# Antibody Fv designs against a ribonuclease P protein

The target was the ribonuclease P protein component from Rikenellaceae: MTKVERLHTEGKKYYSYPYRLYVLDNTDGDADETVISVPKKIFKRAVKRNLVRRRTREALRHIKKECPDFAGKDILMVYTANEILEYGKIAECLSNALAKVAQGA

The starting Fv, its heavy (HC) and light (LC) chains each numbered sequentially, was: VH: QVQLQESGPGLVKPSETLSLTCTVSGGSITGAFIFWTWIRQSPGKGLEWIGHILLAGITDYNPSLKSRLTISIDTSKTQFSLKLSSVTAADTAIYYCVRYNIAPPSDIWGQGTMVTVSS VL: DIQMTQSPSSLSASVGDRVTITCQASQDVYDNLNWYQQKPGKAPKLLIYDATSLQTGVPSRFSGSGSGTDFTFTISSLQPEDIATYFCQHYTYYGYAFGGGTKVEIK

The two are predicted to dock like this:
């Protein structure tokens, strides 16, 4: 079972529109893994999916830089909106979603 | 201990721009989960969220105010600010600045400053 | 836009009474709902976060419940120092909005 498959099936679920998160503690001694999934069934064009991924990665970089509490976690992030949100909204929404993870809920 | 203090004119004429500054002391202005927030309260009314700014300069505004509103942050001065253009009597309120941490949730409020819009 | 309908707008109760305040959101806000207390002449203070979690230093007589669209705030045994206005507040994609408030008085 891949780590992505394990995250999806066994991960603790957190939801804050437009993100659904699946989180596991990384107990395997390998590097923490973060996967950003943008469903092809919602966005048929790769350029749109890549734009969402790029905005999400940039927001995540800023959040991780300021918050060390994510160390030791593997995270799958699924984007669920049917539109491409502006970077500011993505960053705000991702912050809200990850705040729940940081609280250890 | 972090403290917040609002400053700006208490009286503003209709159609002019309301400008307030929040000075943050006793702590860092950094943090991924810190939302630097403006909230107002009309006399005898409830609370209204105006908007907020994150350290990376990312803003979000109340849709009812968005067309007239600018929130900005100056990290070198440990300040963030509010500009609300074209004010009317409906903008008369007590204005609060708030440091809102969302993980774990905690809030630090300024004392509030009364702003009256009148001729 | 998400509207928050808070009820009642005011109430009077005796010391020791159980007090219940409700908030209804026009759309699903999940558990992204906070409760604030504002004493006269003071800034609001966070009591309950994420629907049910008690903020540090808040007495255990305060509690919150609910998820989705229907939320309840309870004071299990009203004390004289609990005279205040109480507000619910959501934080979702649509931004942040407060309920209209509930003024609590002692008989």
């Amino acid at each position: 079972m891949t780590k992505v498959e394990r995250l999806h099936t066994e991960g603790k679920k957190y939801y804050s529109y437009p993100y659904r998160l699946y989180v596991l503690d990384n107990t395997d001694g390998d590097a923490d893994e973060t996967v950003i999934s943008v469903p092809k069934k919602i966005f048929k064009r790769a350029v749109k999916r890549n734009l969402v991924r790029r905005r999400t990665r940039e927001a995540l970089r800023h959040i991780k830089k300021e918050c060390p509490d994510f160390a030791g976690k593997d995270i799958l992030m699924v984007y669920t909106a049917n539109e491409i949100l502006e970077y500011g909204k993505i960053a705000e929404c991702l912050s809200n979603a990850l705040a729940k993870v940081a609280q250890g809920a | 201990q972090v403290q917040l203090q609002e400053s700006g004119p208490g009286l503003v004429k209709p159609s002019e721009t309301l400008s307030l500054t929040c000075t943050v002391s006793g702590g860092s202005i950094t943090g991924a989960f810190i939302f630097w927030t403006w909230i107002r309260q009309s006399p005898g009314k409830g609370l209204e969220w105006i908007g907020h700014i994150l350290l990376a300069g990312i803003t979000d505004y109340n849709p009812s105010l968005k067309s007239r509103l600018t929130i900005s942050i100056d990290t070198s001065k440990t300040q963030f600010s509010l500009k609300l253009s074209s004010v009317t009597a409906a903008d008369t309120a007590i204005y609060y600045c708030v440091r809102y941490n969302i993980a774990p949730p905690s809030d630090i409020w300024g004392q509030g400053t009364m702003v009256t819009v009148s001729s | 836009d998400i509207q928050m309908t808070q009820s009642p707008s005011s109430l009077s109760a005796s010391v020791g009474d159980r007090v219940t305040i409700t908030c209804q959101a026009s759309q699903d806000v999940y558990d992204n709902l906070n409760w604030y207390q504002q004493k006269p002449g003071k800034a609001p203070k966070l009591l309950i976060y994420d629907a049910t979690s008690l903020q540090t230093g808040v007495p255990s007589r305060f509690s919150g419940s609910g998820s989705g669209t229907d939320f309840t705030f309870t004071i299990s045994s009203l004390q004289p120092e609990d005279i205040a206005t109480y507000f619910c507040q959501h934080y979702t994609y649509y931004g942040y909005a407060f309920g209209g408030g509930t003024k609590v008085e002692i008989k």

All structures and binding outcomes here were computed, and none has been measured.

## CDR-H1 and the target's Ser95 region

Where HC Phe33Tyr and HC Phe35Gly were made together, predicted affinity fell sharply from that of the starting design. HC Phe33 had lain against a largely hydrophobic target patch including Ile63, Cys67, Phe70 and Leu98, and HC Phe35 against Glu92 and Ser95. The variant could not be placed reliably. Either the added hydroxyl or the missing ring could have been responsible.

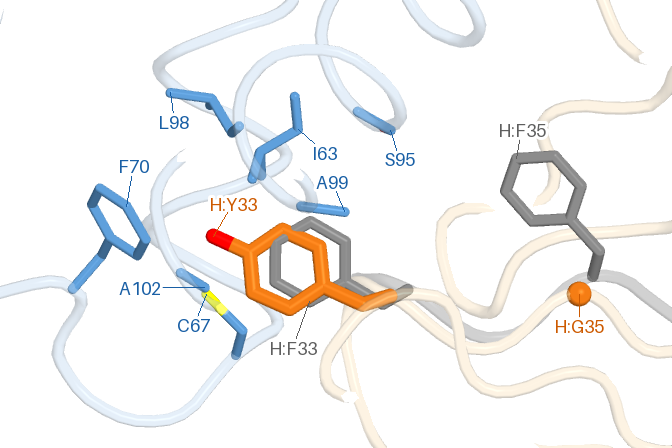
HC Phe33Tyr and HC Phe35Gly near target Ile63, Phe70 and Ser95, with old side chains gray, new ones orange and target residues blue. Here and below, any dashes link polar atoms that lie close in one sampled model; some don't hold up in repeat predictions, and the text doesn't count them.

Per the model, binding moved upward after HC Phe33Leu and LC Tyr94Ser, making this the best design so far. The smaller leucine kept only target Cys67 and Ser95 as neighbors, and neither residue at LC 94 held a steady contact. Meanwhile HC Leu55 gained target His62, and LC Tyr30 gained target Tyr17. The Fv may have settled differently, but neither substitution could be credited alone.

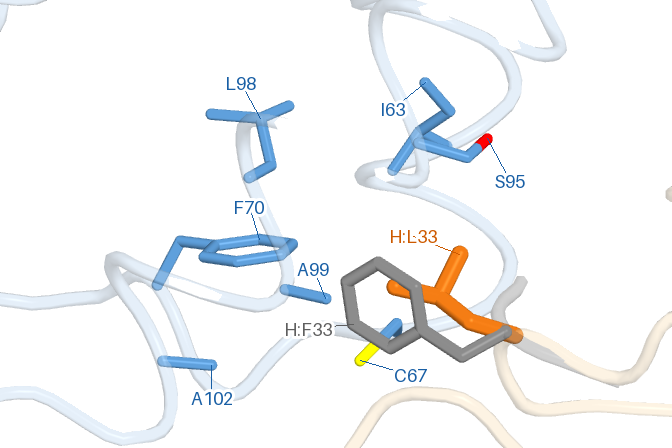
HC Phe33Leu beside target Ile63, Cys67, Phe70 and Ser95.

## CDR-L3, CDR-H2 and the helix carrying target Glu92

The LC Tyr91His variant was set against the best design so far, and its predicted binding was far inferior. The tyrosine in CDR-L3 had rested on target Asn96 and hydrogen-bonded to Lys100. No dependable pose emerged with histidine, which may have been too short to do both.

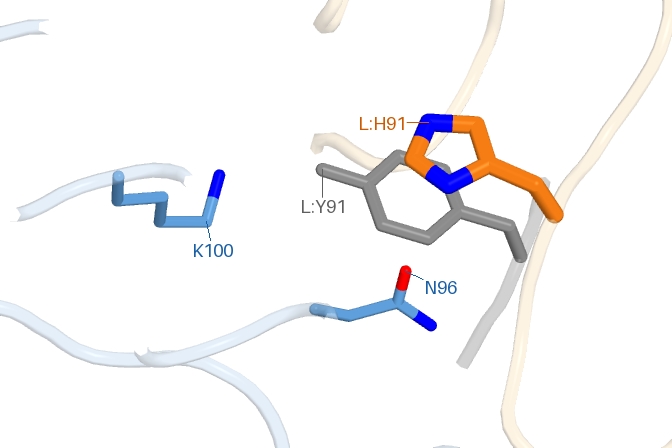
LC Tyr91His with target Asn96 and Lys100.

Against the target, the LC Tyr93Arg variant was predicted to perform far worse than the best design so far. The tyrosine had packed against target Tyr17 while its backbone hydrogen-bonded to Lys89. The new pose was uncertain, but trading an aromatic ring for a positive charge beside a lysine was plausibly unfavorable.

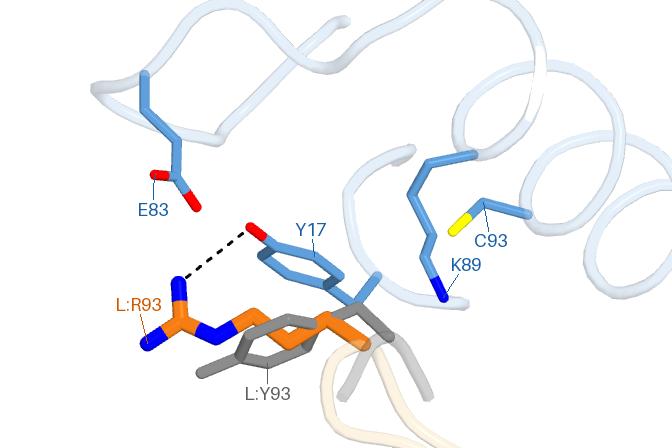
LC Tyr93Arg among target Tyr17, Glu83, Lys89 and Cys93.

HC Ile58Leu was expected to leave the Fv much less able to bind. This CDR-H2 isoleucine had fitted against target Tyr87, Gly88 and Ala91, and the leucine variant found no convincing pose. Since the two residues are equal in size and similarly hydrophobic, the position of the branch probably mattered.

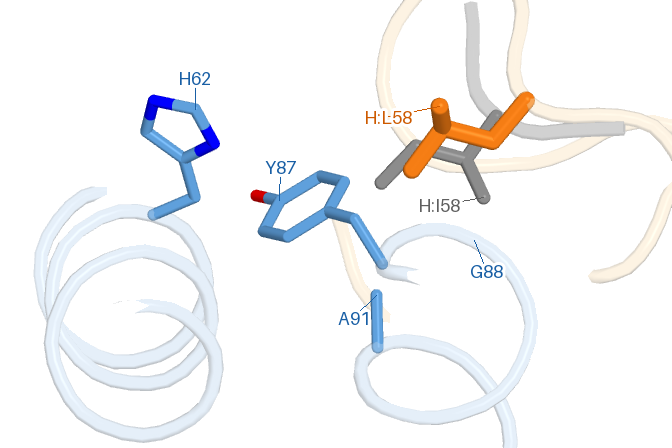
HC Ile58Leu facing target Tyr87, Gly88 and Ala91.

Where HC Phe35Lys accompanied LC Tyr93Arg, computed affinity dropped steeply. The pair replaced the rings that had met target Glu92, Ser95 and Tyr17 with positive side chains, and the complex could not be modelled with confidence. The arginine had already been costly alone, so this design revealed little about the lysine.

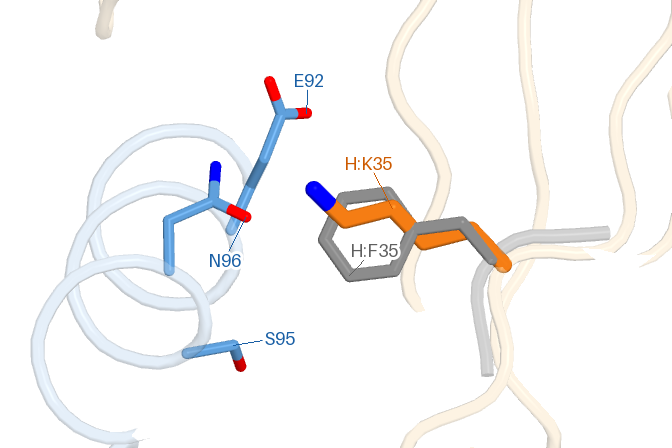
HC Phe35Lys, laid onto the earlier design's pose, by target Glu92, Ser95 and Asn96.

After HC Leu54Pro and HC Ile102Val, modelled binding moved far downward. HC Leu54 had leaned on target Glu92. HC Ile102, in CDR-H3, had covered target Ser95, Asn96 and Ala99, with a backbone hydrogen bond to Gln103. Proline may have distorted CDR-H2, or valine may have left a gap, but there was no trustworthy pose to inspect.

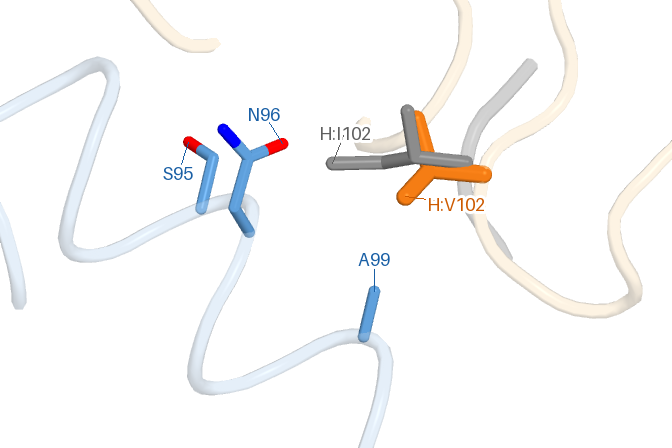
HC Ile102Val next to target Ser95, Asn96 and Ala99.

Set against the best design so far, LC Tyr91Arg gave greatly inferior predicted binding, with no settled pose. Arginine had the length that histidine lacked, but it offered no aromatic ring to target Asn96 and would have brought positive charge toward Lys100. Reach alone seemed insufficient.

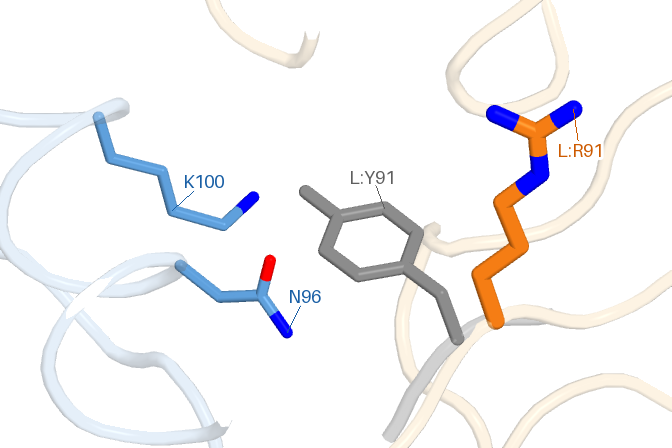
LC Tyr91Arg with target Asn96 and Lys100.

## The CDR-H1 and CDR-L1 edges and the contacts between them

The variant combining HC Gly31Asp and LC Tyr30Leu performed far worse in the prediction. The glycine had only grazed target Glu66, whereas the tyrosine had nestled against target Tyr15 and Tyr17. Charge repulsion from Glu66 and lost aromatic packing were both possible, though the pose was too uncertain to tell.

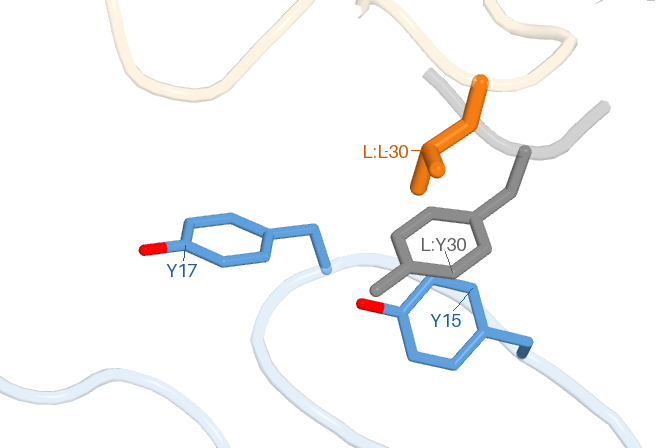
LC Tyr30Leu beside target Tyr15 and Tyr17.

HC Gly31Ala alone was expected to leave the Fv far less able to bind, and it yielded no reliable pose. The glycine's faint contact with target Glu66 did not explain this. Perhaps the loop needed a backbone shape that only glycine adopts easily, which would also fit the aspartate result.

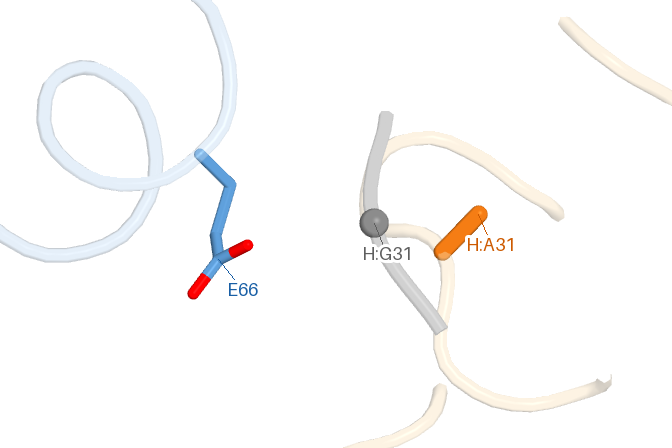
HC Gly31Ala near target Glu66.

Where LC Tyr91Phe was made, predicted affinity plunged and the pose became unreliable. Phenylalanine kept the ring that had lain on target Asn96 and removed only the hydroxyl, the likely partner of Lys100. Together with histidine and arginine, this suggested that the site needed both the ring and a precisely placed hydroxyl.

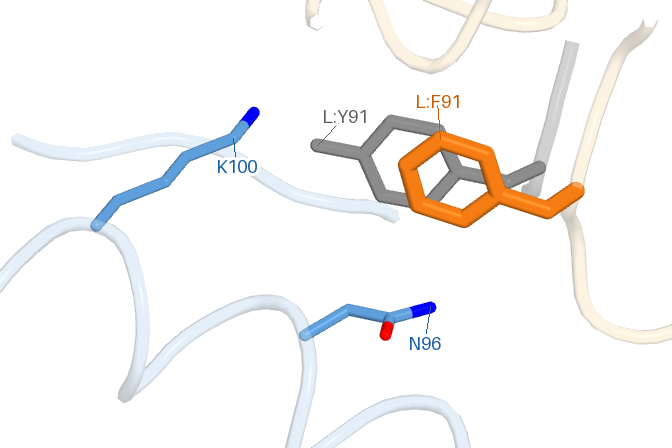
LC Tyr91Phe with target Asn96 and Lys100.

Per the model, binding moved steeply downward after HC Ile102Phe and LC Asn32Leu. The asparagine had hydrogen-bonded to target Ser16 and Lys100, which a leucine side chain cannot do. Phenylalanine may also have crowded the helix around target Ala99, where isoleucine had fitted. With no credible pose, the two effects could not be separated.

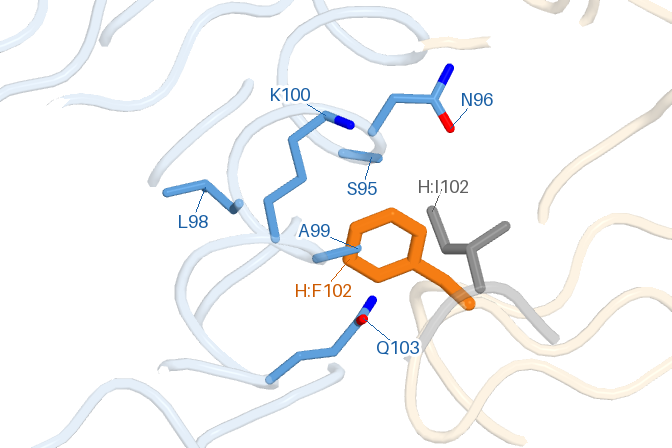
HC Ile102Phe, laid onto the earlier design's pose, against target Ser95, Asn96, Ala99 and Gln103.

## Around target Glu92 and Tyr17

The variant with HC Leu54Phe and LC Thr92Phe showed superior predicted binding and became the best design so far. HC Phe54 kept the leucine's contact with target Glu92 and extended to Ala91. LC Phe92 reached target Tyr17, where threonine had made no lasting contact. HC Ile102 lost target Asn96, and LC Tyr30 lost Tyr17. The added aromatic packing apparently outweighed these losses, although neither ring was tested alone.

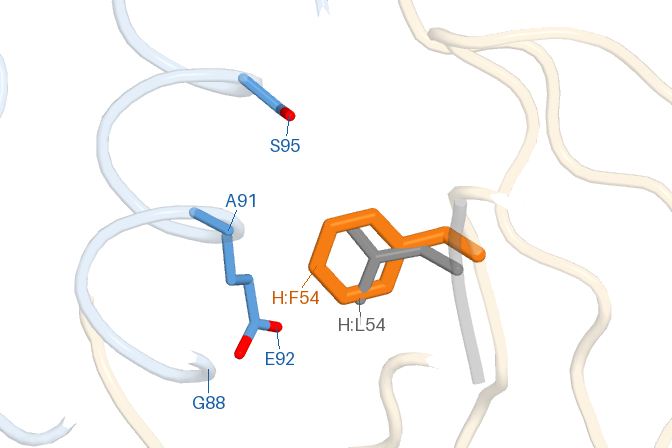
HC Leu54Phe over target Gly88, Ala91, Glu92 and Ser95.

Against the target, the HC Phe35Lys and LC Tyr96Arg variant was predicted to perform far worse than this new best design. The lysine formed a salt bridge with target Glu92 and hydrogen bonds to Ser95 and Asn96. However, the arginine found no steady partner, giving up the tyrosine's hydrogen bonds to Glu92 and Asn96. HC Asp60, LC Tyr91 and LC Tyr93 also lost contacts. The new salt bridge seemingly could not repay the wider disruption.

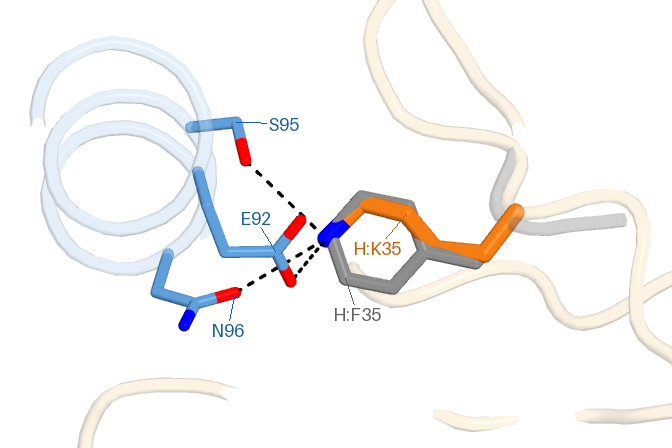
HC Phe35Lys with target Glu92, Ser95 and Asn96.

HC Phe35Tyr with LC Ser94Tyr was expected to leave the Fv about as able to bind, and the pair was not kept. HC Tyr35 exchanged packing on target Glu92 and Ser95 for packing on Asn96 and hydrogen bonds to Asn96 and the Glu92 backbone. LC Tyr96 lost its own bond to Asn96, so one bond may simply have replaced another. LC 94 stayed peripheral, brushing target Lys89 as serine and Tyr17 as tyrosine.

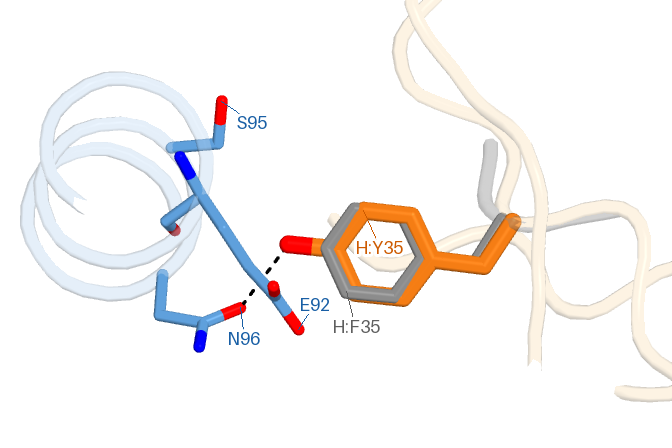
HC Phe35Tyr with target Glu92, Ser95 and Asn96.

## The helix carrying target His62 and Glu66

Where HC Leu55Glu was made, computed affinity fell heavily. The leucine had packed against target His62, Ile63 and Glu66, but glutamate only skimmed His62 and Tyr87, and HC Phe35 lost target Ser95. A carboxylate was probably ill suited to a spot flanked by hydrophobic Ile63 and acidic Glu66.

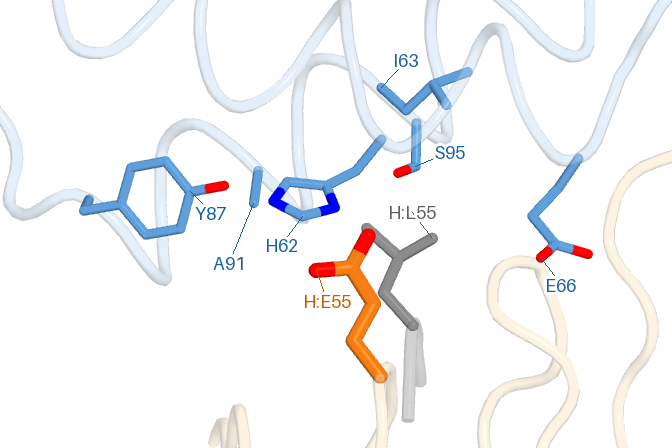
HC Leu55Glu near target His62, Ile63, Glu66 and Tyr87.

Per the model, binding moved upward after HC Ala32Gly, which gave the best design so far. Alanine had simply rested against target Glu66, whereas glycine hydrogen-bonded to it through the backbone. Removing the methyl group probably let CDR-H1 approach or turn enough to form that bond.

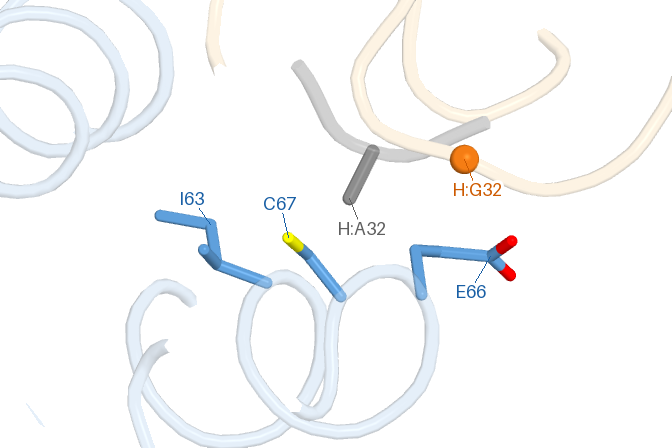
HC Ala32Gly beside target Ile63, Glu66 and Cys67.

The variant with HC Leu33Tyr and HC Phe54Leu was set against that design, and its predicted binding was inferior. Tyrosine reached target Cys67, Leu98 and Ala99 in place of Ser95, while HC Leu54 kept Glu92 but lost Ala91. HC Ile58 picked up Ala91, and HC Ile102 regained its backbone bond to target Gln103. However, the HC Gly32 bond to Glu66 disappeared, as did LC Tyr91's packing on Asn96. The larger ring may have displaced CDR-H1, though the smaller residue at HC 54 could equally have mattered.

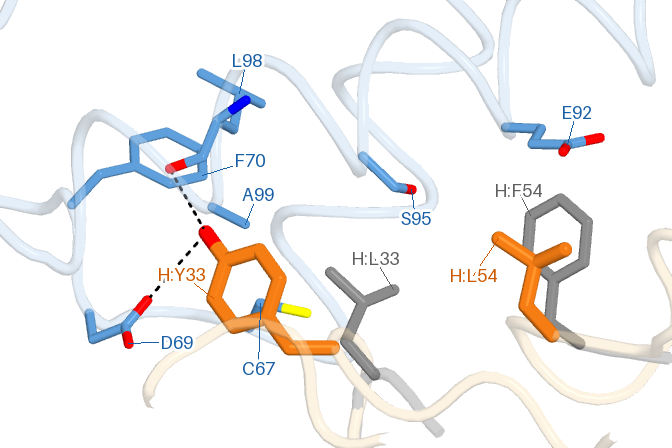
HC Leu33Tyr and HC Phe54Leu with target Cys67, Glu92, Ser95, Leu98 and Ala99.

## What the predictions favored

The best design overall carried HC Ala32Gly, HC Phe33Leu, HC Leu54Phe, LC Thr92Phe and LC Tyr94Ser. Its interface was confidently modelled, and its predicted binding far exceeded that of the starting design.

Its sequence was: VH: QVQLQESGPGLVKPSETLSLTCTVSGGSITGGLIFWTWIRQSPGKGLEWIGHIFLAGITDYNPSLKSRLTISIDTSKTQFSLKLSSVTAADTAIYYCVRYNIAPPSDIWGQGTMVTVSS VL: DIQMTQSPSSLSASVGDRVTITCQASQDVYDNLNWYQQKPGKAPKLLIYDATSLQTGVPSRFSGSGSGTDFTFTISSLQPEDIATYFCQHYFYSGYAFGGGTKVEIK

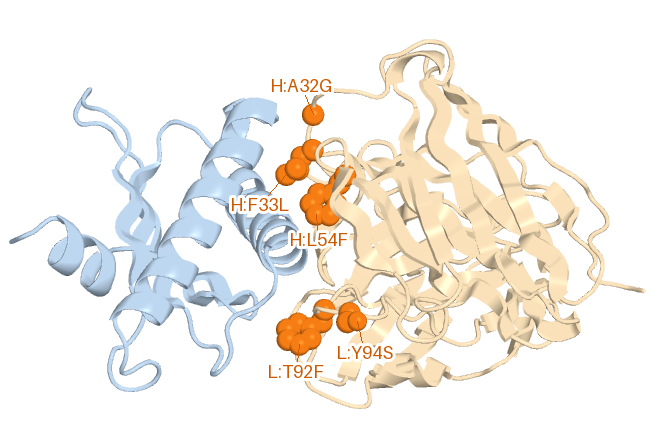
The final complex, with the target pale blue, the Fv pale orange and side chains that differ from the start as orange spheres.

The predictions favored covering the target helix from Tyr87 to Gln103 with closely fitted hydrophobic side chains: isoleucine at HC 58 and 102, leucine at HC 33, phenylalanine at HC 54, and phenylalanine or possibly tyrosine at HC 35. Evidence for all but HC 58 came from paired substitutions. Target Tyr15 and Tyr17 were met by aromatic rings at LC 30, 92 and 93. The His62 to Glu66 stretch favored leucine at HC 55 and glycine at HC 31 and 32.

The polar anchors were target Lys100, held by LC Asp31, Asn32, Asp50 and Tyr91; Glu92, held by HC His52 and LC Tyr96; Asn96, also bonded to LC Tyr96; and Lys89, paired with HC Asp60.

The predictions argued against arginine in place of the CDR-L3 tyrosines, an acid at HC 55, and even the conservative-looking HC Gly31Ala, HC Ile58Leu and LC Tyr91Phe.